# Questions on a minibinder for a DUF1476 family protein

Our target is a DUF1476 family protein from Acetobacteraceae.

Target sequence: MTQIQTALAADITLHSLEQATAESPRARRNLLIGLWAGRRLGLPEAELPRYALDVMWVDHAEPGDADVIHKLAADFDAAGCCVGDEALRSELTVAQRRAYAETVLHLL

Starting binder: RRRLLRKLERILEKFKNEGDEFAELIQAIIDFYENGGDDSAEEKLLKKLKKMGFTEEEAERFFKKLLKILFEDQ

The two are predicted to dock like this:
Amino acid sequence: MTQIQTALAADITLHSLEQATAESPRARRNLLIGLWAGRRLGLPEAELPRYALDVMWVDHAEPGDADVIHKLAADFDAAGCCVGDEALRSELTVAQRRAYAETVLHLL
Amino acid sequence: RRRLLRKLERILEKFKNEGDEFAELIQAIIDFYENGGDDSAEEKLLKKLKKMGFTEEEAERFFKKLLKILFEDQ
């Protein structure tokens, strides 16, 4: 518990998230889509790791992508960005494929 | 060589049921490695990467990194 409390109190960095997702393609997918979405939302680079963590946080380990898509759609709606479901699903598919490729390279 | 192939096969088994597309990528890498990186296996791997949404440049970058891991001493 103490290390978890210390990690939660520390600044979230891109490096720490890269390490935490290195062996999990699903977690890495959520990191990648979170970074993409945060940039599309116009967030400063310093805030991107925290946003990506929020995206990772909403993912349940159920089949499908509904929780992640719903969060992204809601955030884009709240920001007034015109990003439809089809574009979101397309970007998530790209993120998933790249996450698998990067995970294979890491595990070798 | 045998250890790396065994590692690839373990990765394939771990992700076999999580996505047909990912399993197909791993299998293409195994085939490429078993054939010593011949041109036919290379073409299949690059074609698979493009089907996965990689641009030609991204597929080539991934492929170059893969070659270092599979065939080159560090």

The binder has four helices and sits against the target's C-terminal helix and nearby P25. This surface is largely hydrophobic from target Y100 to L108, with the charged R97 and R98 at one end. Every structure and binding effect here comes from computation, not measurement. Each mutant is made from, and compared with, the best design so far, called the parent.

## Mutant 1

Q: Binder K14, in helix 1, only grazes target E23. Does K14R retain, exceed or fall short of the parent's binding?

A: It exceeds it in the prediction and becomes the parent. R14 forms a salt bridge with E23, probably because arginine's broad, charged tip reaches the carboxylate more easily.

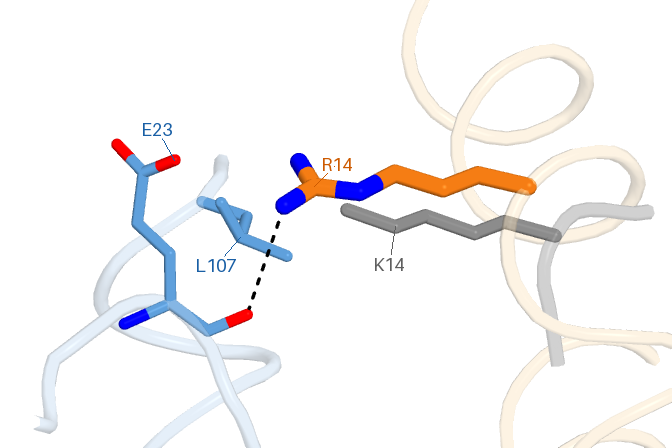
K14R near target E23 and L107, with the old side chain gray, the new one orange and target residues blue. In every panel, a dashed line is a polar contact in that particular model; the text follows the consensus of the predictions, so the two can differ.

## Mutant 2

Q: In helix 1, I11 rests on target L107 and F15 on target P25 and L107. In helix 4, E58 pairs with target R97. Would I11F, F15L and E58L together leave binding unaffected?

A: No, predicted binding drops sharply. F11 keeps L107 and L58 lies against R97 and R98, but L15 has no steady contact, and binder K7 loses its hydrogen bonds to the target's tail. The smaller residue at 15 is a suspect, though this mutant cannot isolate it.

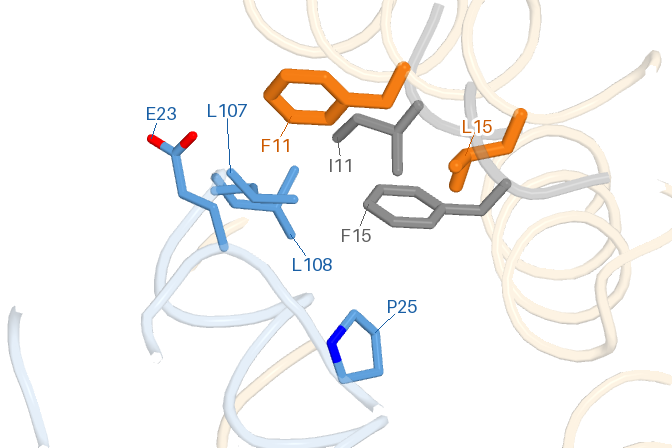
I11F and F15L with target E23, P25, L107 and L108.

## Mutant 3

Q: F62, in helix 4, packs against target A101 and L105. Is my colleague right that F62Y binds more poorly than the parent?

A: Yes, by the prediction. Y62 keeps that packing and hydrogen-bonds to the A101 backbone, but binder R14 loses its salt bridge and other contacts shift. The new bond may not repay the rearrangement.

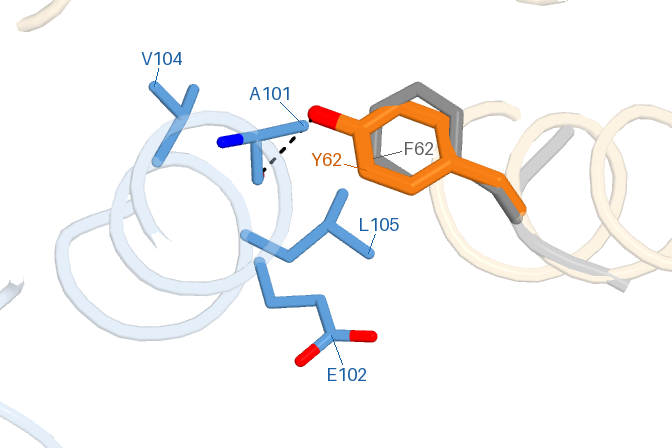
F62Y with target A101, E102, V104 and L105, the old binder laid onto the new pose.

## Mutant 4

Q: E21 in helix 2 touches target Y100, the loop residue F54 covers target R97 and A101, and K65 in helix 4 meets target L105. How does a mutant with E21A, F54P and K65R compare with the parent?

A: Its predicted binding falls far short. No reliable placement emerges, so there are no contacts to read. Trading an aromatic ring for a rigid proline could disturb the loop, but the blame cannot be assigned.

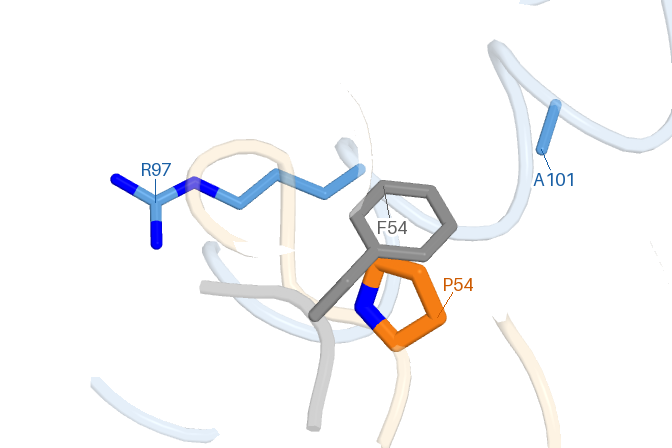
F54P with target R97 and A101.

## Mutant 5

Q: E58 forms a salt bridge with target R97. Would E58H leave binding unchanged?

A: No, computed binding drops. H58 hydrogen-bonds to target R98 instead. A bulky, mostly neutral ring may fit awkwardly beside these arginines; the lost charge need not be the cause.

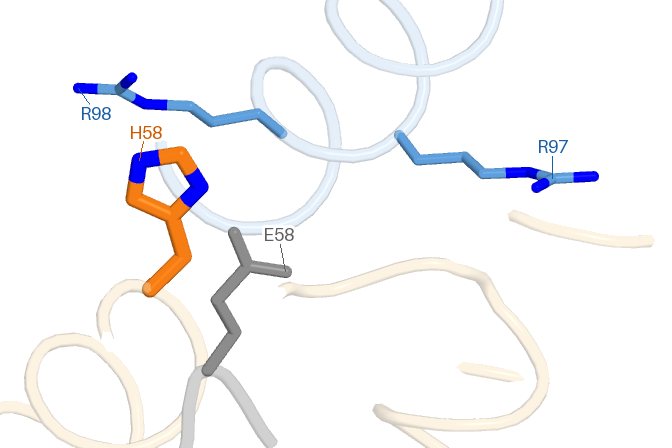
E58H with target R97 and R98.

## Mutant 6

Q: L4, in helix 1, has no steady target contact, R14 pairs with target E23, and E21 touches target Y100. My colleague expects L4R, R14Y and E21W together to weaken binding. Do you agree?

A: The prediction agrees, by a wide margin. W21 lies against target R97 and Y100, but R4 only brushes target L108 and Y14 has no lasting partner. Losing the salt bridge plausibly contributes.

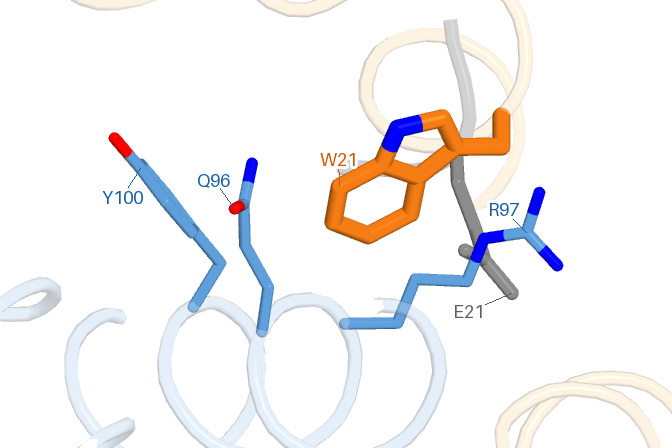
E21W with target Q96, R97 and Y100, the old binder laid onto the new pose.

## Mutant 7

Q: F15 packs against target P25 and L107. Does F15M match, beat or trail the parent?

A: It trails in predicted binding. M15 merely skims target E23 and L107. Methionine is hydrophobic too, but apparently cannot span this gap as a flat ring does.

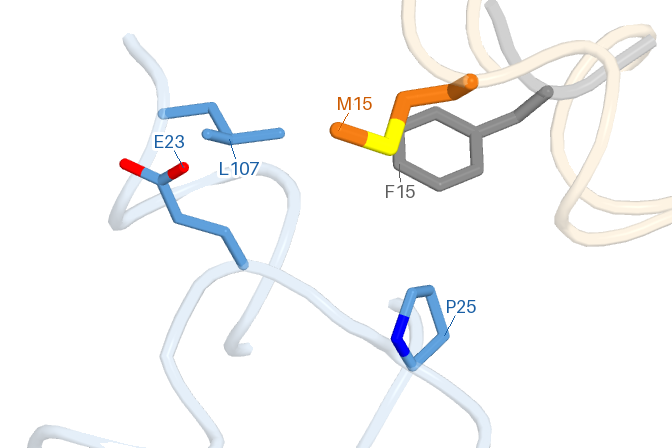
F15M with target E23, P25 and L107.

## Mutant 8

Q: E21 touches target Y100, and its neighbor F22 contacts target P25, Y100, T103 and V104. L66, in helix 4, meets target L105. Is binding indifferent to E21N, F22W and L66M together?

A: No, it is predicted to drop steeply, and the complex cannot be modelled with confidence. Tryptophan may crowd the space around position 22, though either other mutation could matter.

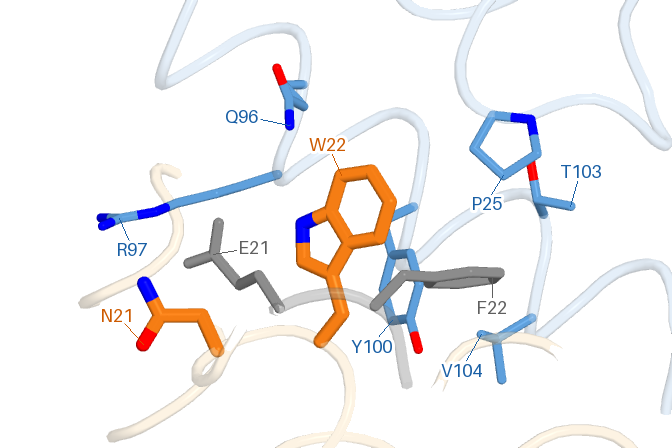
F22W and E21N with target P25, Q96, R97, Y100, T103 and V104.

## Mutant 9

Q: F22 sits among target P25, Y100, T103 and V104, and F62 rests on target A101 and L105. K48, in helix 3, makes no steady target contact. Is my colleague right that F22M, K48F and F62Y together bind more poorly?

A: No, predicted binding is stronger, and all three mutations enter the parent. M22 keeps P25, Y100 and T103, Y62 hydrogen-bonds to the A101 backbone, and F48 stays off the interface. Binder F15 now reaches T103, and binder E18 settles against P25 and Y100.

Since F62Y alone lost ground, context matters. A flexible methionine may let its neighbors settle, but we cannot separate its effect from that of K48F.

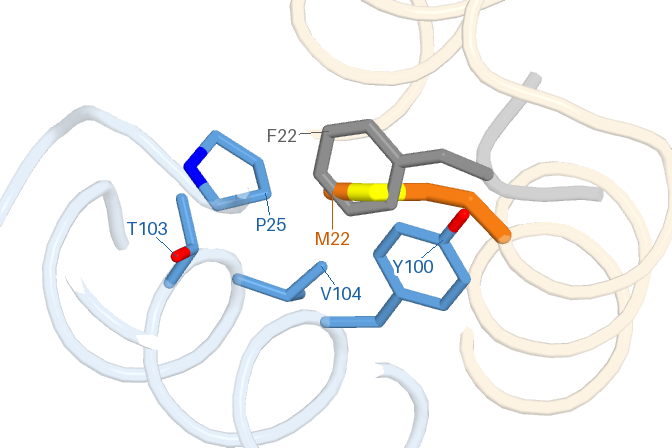
F22M with target P25, Y100, T103 and V104.

## Mutant 10

Q: K7, in helix 1, hydrogen-bonds to the backbone of target L107 and L108. F15 covers target P25, T103 and L107, and K65 meets target L105. Where do K7A, F15T and K65P together stand against the parent?

A: Far below it in the prediction, with no trustworthy bound arrangement. Threonine removes the ring at 15 and proline tends to break a helix, so there is more than one plausible cause.

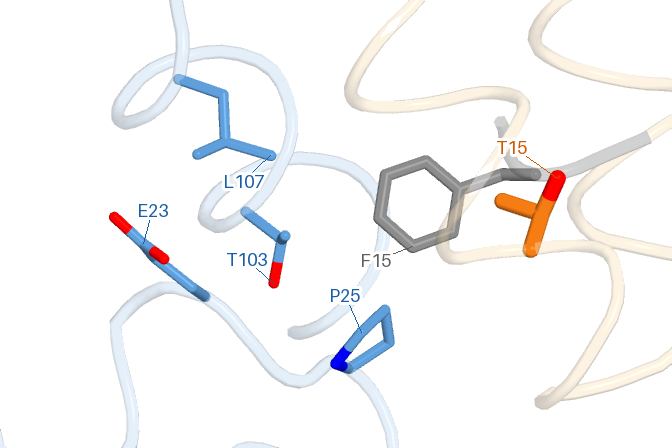
F15T with target E23, P25, T103 and L107.

## Mutant 11

Q: In the current parent, E58 pairs with target R98. Would E58G leave binding unaffected?

A: Yes, predicted binding is essentially the same, and the parent stays. G58 has no steady contact, and binder G53 loses its backbone hydrogen bond to R98. The salt bridge seems dispensable here, perhaps because exposed charges are already well served by water.

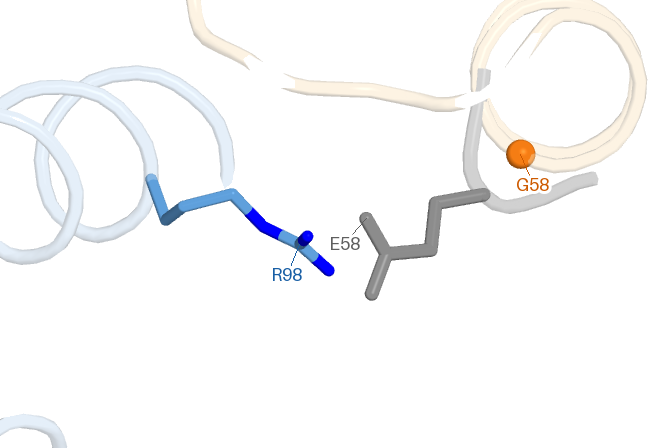
E58G with target R98.

## Mutant 12

Q: I11 packs against target L107 and L108, while A28 in helix 2 and A41 in helix 3 have no steady target contact. My colleague thinks I11A, A28L and A41S together weaken binding. What is your opinion?

A: The prediction sides firmly with my colleague: binding is much weaker. None of the new residues holds the target. Alanine probably leaves the leucines uncovered, although the other mutations could disturb the binder's fold.

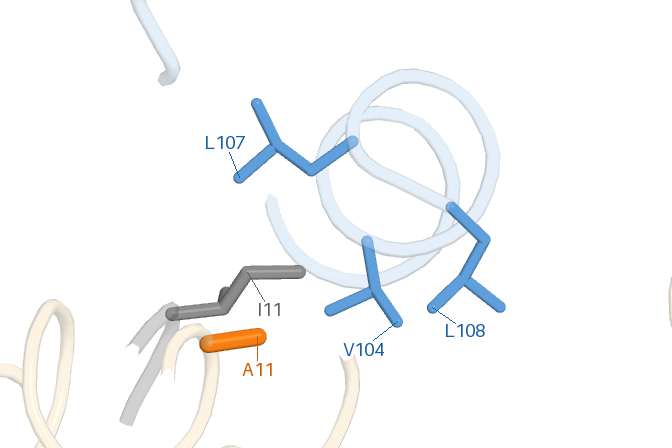
I11A with target V104, L107 and L108.

## Mutant 13

Q: G53, in the loop after helix 3, hydrogen-bonds through its backbone to target R98. Does G53N retain, exceed or fall short of the parent's binding?

A: It exceeds it in the prediction and is carried forward. N53 keeps that bond, packs against target V94 and hydrogen-bonds to target R97, while binder M52 gains a backbone bond to R98. Asparagine tolerates many of the turn shapes glycine adopts, so it probably adds contacts without straining the loop.

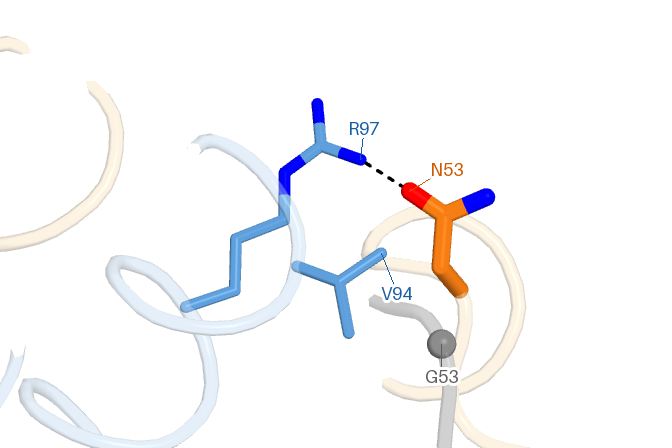
G53N with target V94 and R97.

## Mutant 14

Q: E18, in helix 1, lies against target P25 and Y100. Would E18Q pass without effect?

A: No, modelled binding drops sharply. Q18 trades that packing for a backbone hydrogen bond with Y100, binder F15 leaves target T103, and binder M52 and N53 lose their bonds to target R98. The charge may help seat the binder, but E18 shows no salt bridge, so the contacts explain this only partly.

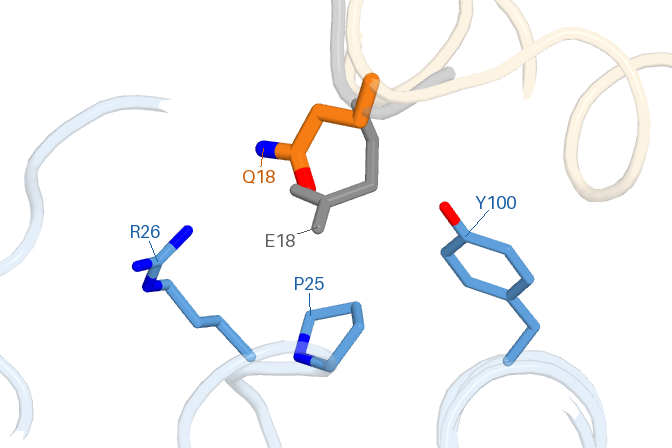
E18Q with target P25, R26 and Y100.

## Mutant 15

Q: F15 covers target P25, T103 and L107. Is my colleague right that F15L, now on its own, binds more poorly?

A: Yes, far more poorly in the prediction. L15 only grazes target Y100, and binder K7, I11 and R14 all lose contacts. Taken with F15M, this suggests that the ring positions much of helix 1.

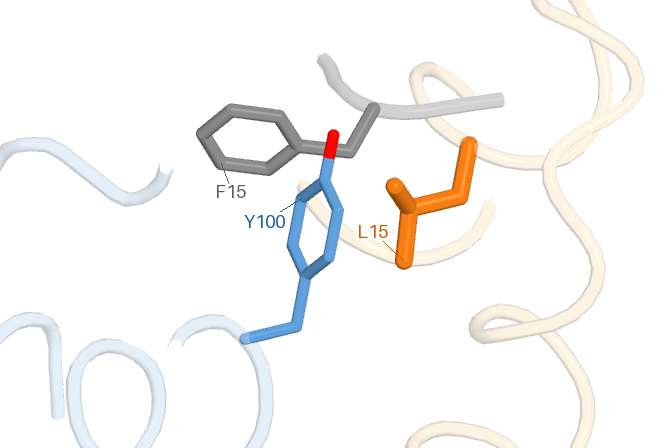
F15L with target Y100, the old binder laid onto the new pose.

## Mutant 16

Q: K7 hydrogen-bonds to the backbone of target L107 and L108 and packs against L108. Does K7I keep, raise or lower binding?

A: It keeps predicted binding about level, and the parent stays. I7 makes only glancing contact with those leucines. Hydrogen bonds to an exposed chain end may be worth little.

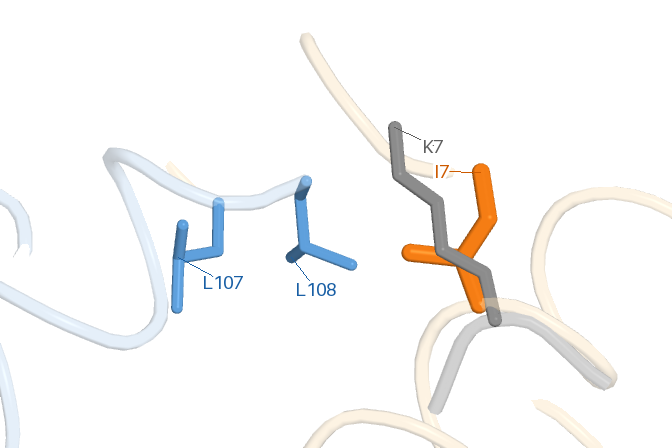
K7I with target L107 and L108.

## Mutant 17

Q: M52, in helix 3, packs against target R97 and hydrogen-bonds through its backbone to target R98. Would M52V leave binding unaffected?

A: No, a large drop is predicted. V52 still touches R97, but its bond to R98 is gone, as are binder N53's bonds to both arginines. Valine branches close to the backbone and may distort the entry to the loop.

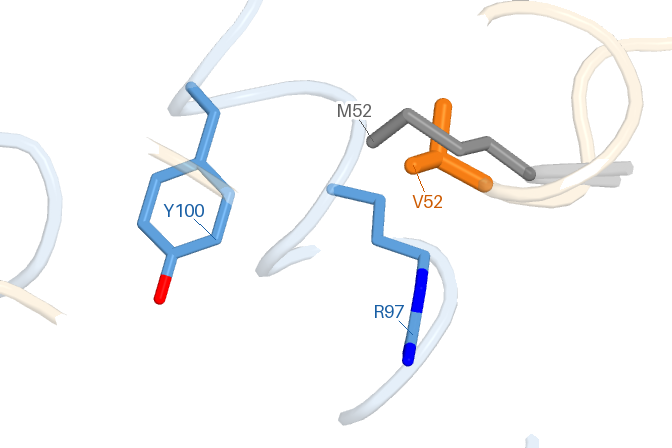
M52V with target R97 and Y100.

## Mutant 18

Q: R14 forms a salt bridge with target E23. My colleague expects R14L to bind more poorly. Would you?

A: The prediction does, and the loss is large. L14 finds no steady partner, and binder K7, E18 and E21 lose contacts too. Since arginine also outdoes lysine here, both charge and reach seem to matter.

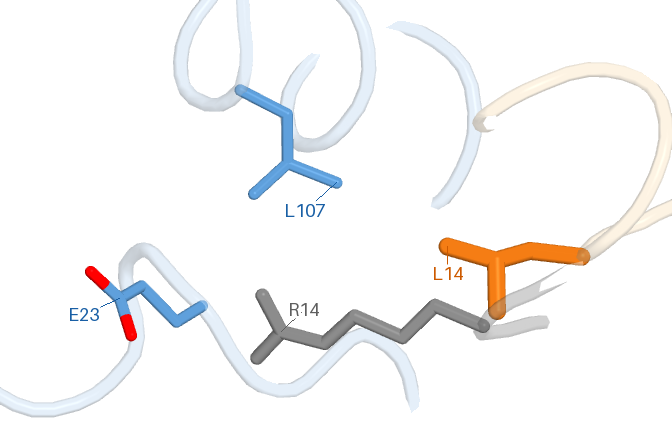
R14L with target E23 and L107.

## Mutant 19

Q: E18 rests against target P25 and Y100. Does E18P retain, exceed or fall short of the parent's binding?

A: It falls far short in the prediction. P18 has no steady contact, and binder K7, F15 and M52 each lose an interaction. Proline removes glutamate's reach and charge, and may also bend the end of helix 1.

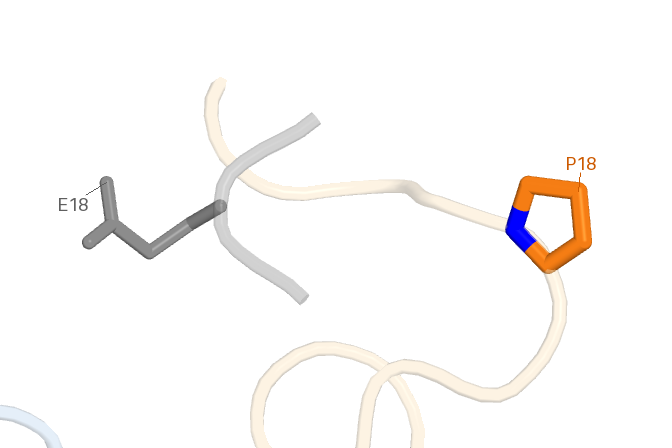
E18P, with the old binder laid onto the new pose and no target residue close enough to draw.

## What this target wants

The best design is mutant 13, carrying K14R, F22M, K48F, G53N and F62Y. Its interface is modelled with confidence, and its predicted binding is far better than the starting binder's.

Final binder: RRRLLRKLERILERFKNEGDEMAELIQAIIDFYENGGDDSAEEKLLKFLKKMNFTEEEAERYFKKLLKILFEDQ

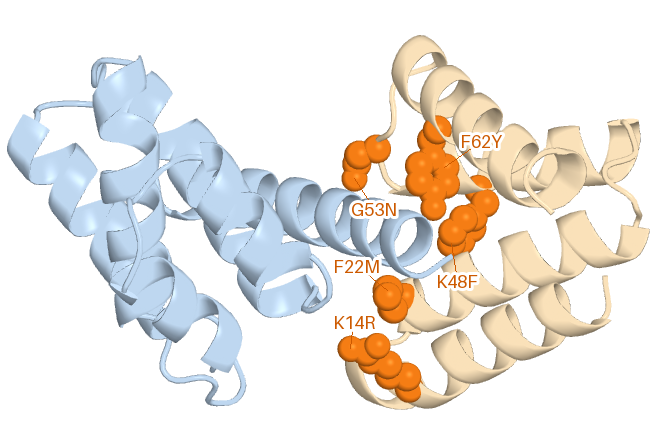
The final complex, with the target pale blue, the binder pale orange and side chains that differ from the start as orange spheres.

On helix 1, the predictions favor arginine at 14 facing target E23, phenylalanine at 15 over target P25, T103 and L107, and glutamate at 18 against target P25 and Y100. At the target's R97 and R98, they favor methionine at binder position 52, followed by asparagine.

Between these regions and along the target's tail, the favored design offers mostly hydrophobic packing from binder I11, M22, L25, F54, Y62, L66 and I69, though none is shown to be essential alone. M22 and Y62 are supported only as a set with F48. The polar contacts of binder K7 and E58 appear optional, although histidine at 58 is disfavored.

The predictions argue against uncharged residues at 14, smaller or non-aromatic ones at 15, glutamine or proline at 18, and valine at 52. They also caution against judging a mutation by one new hydrogen bond, since contacts elsewhere may be lost in exchange.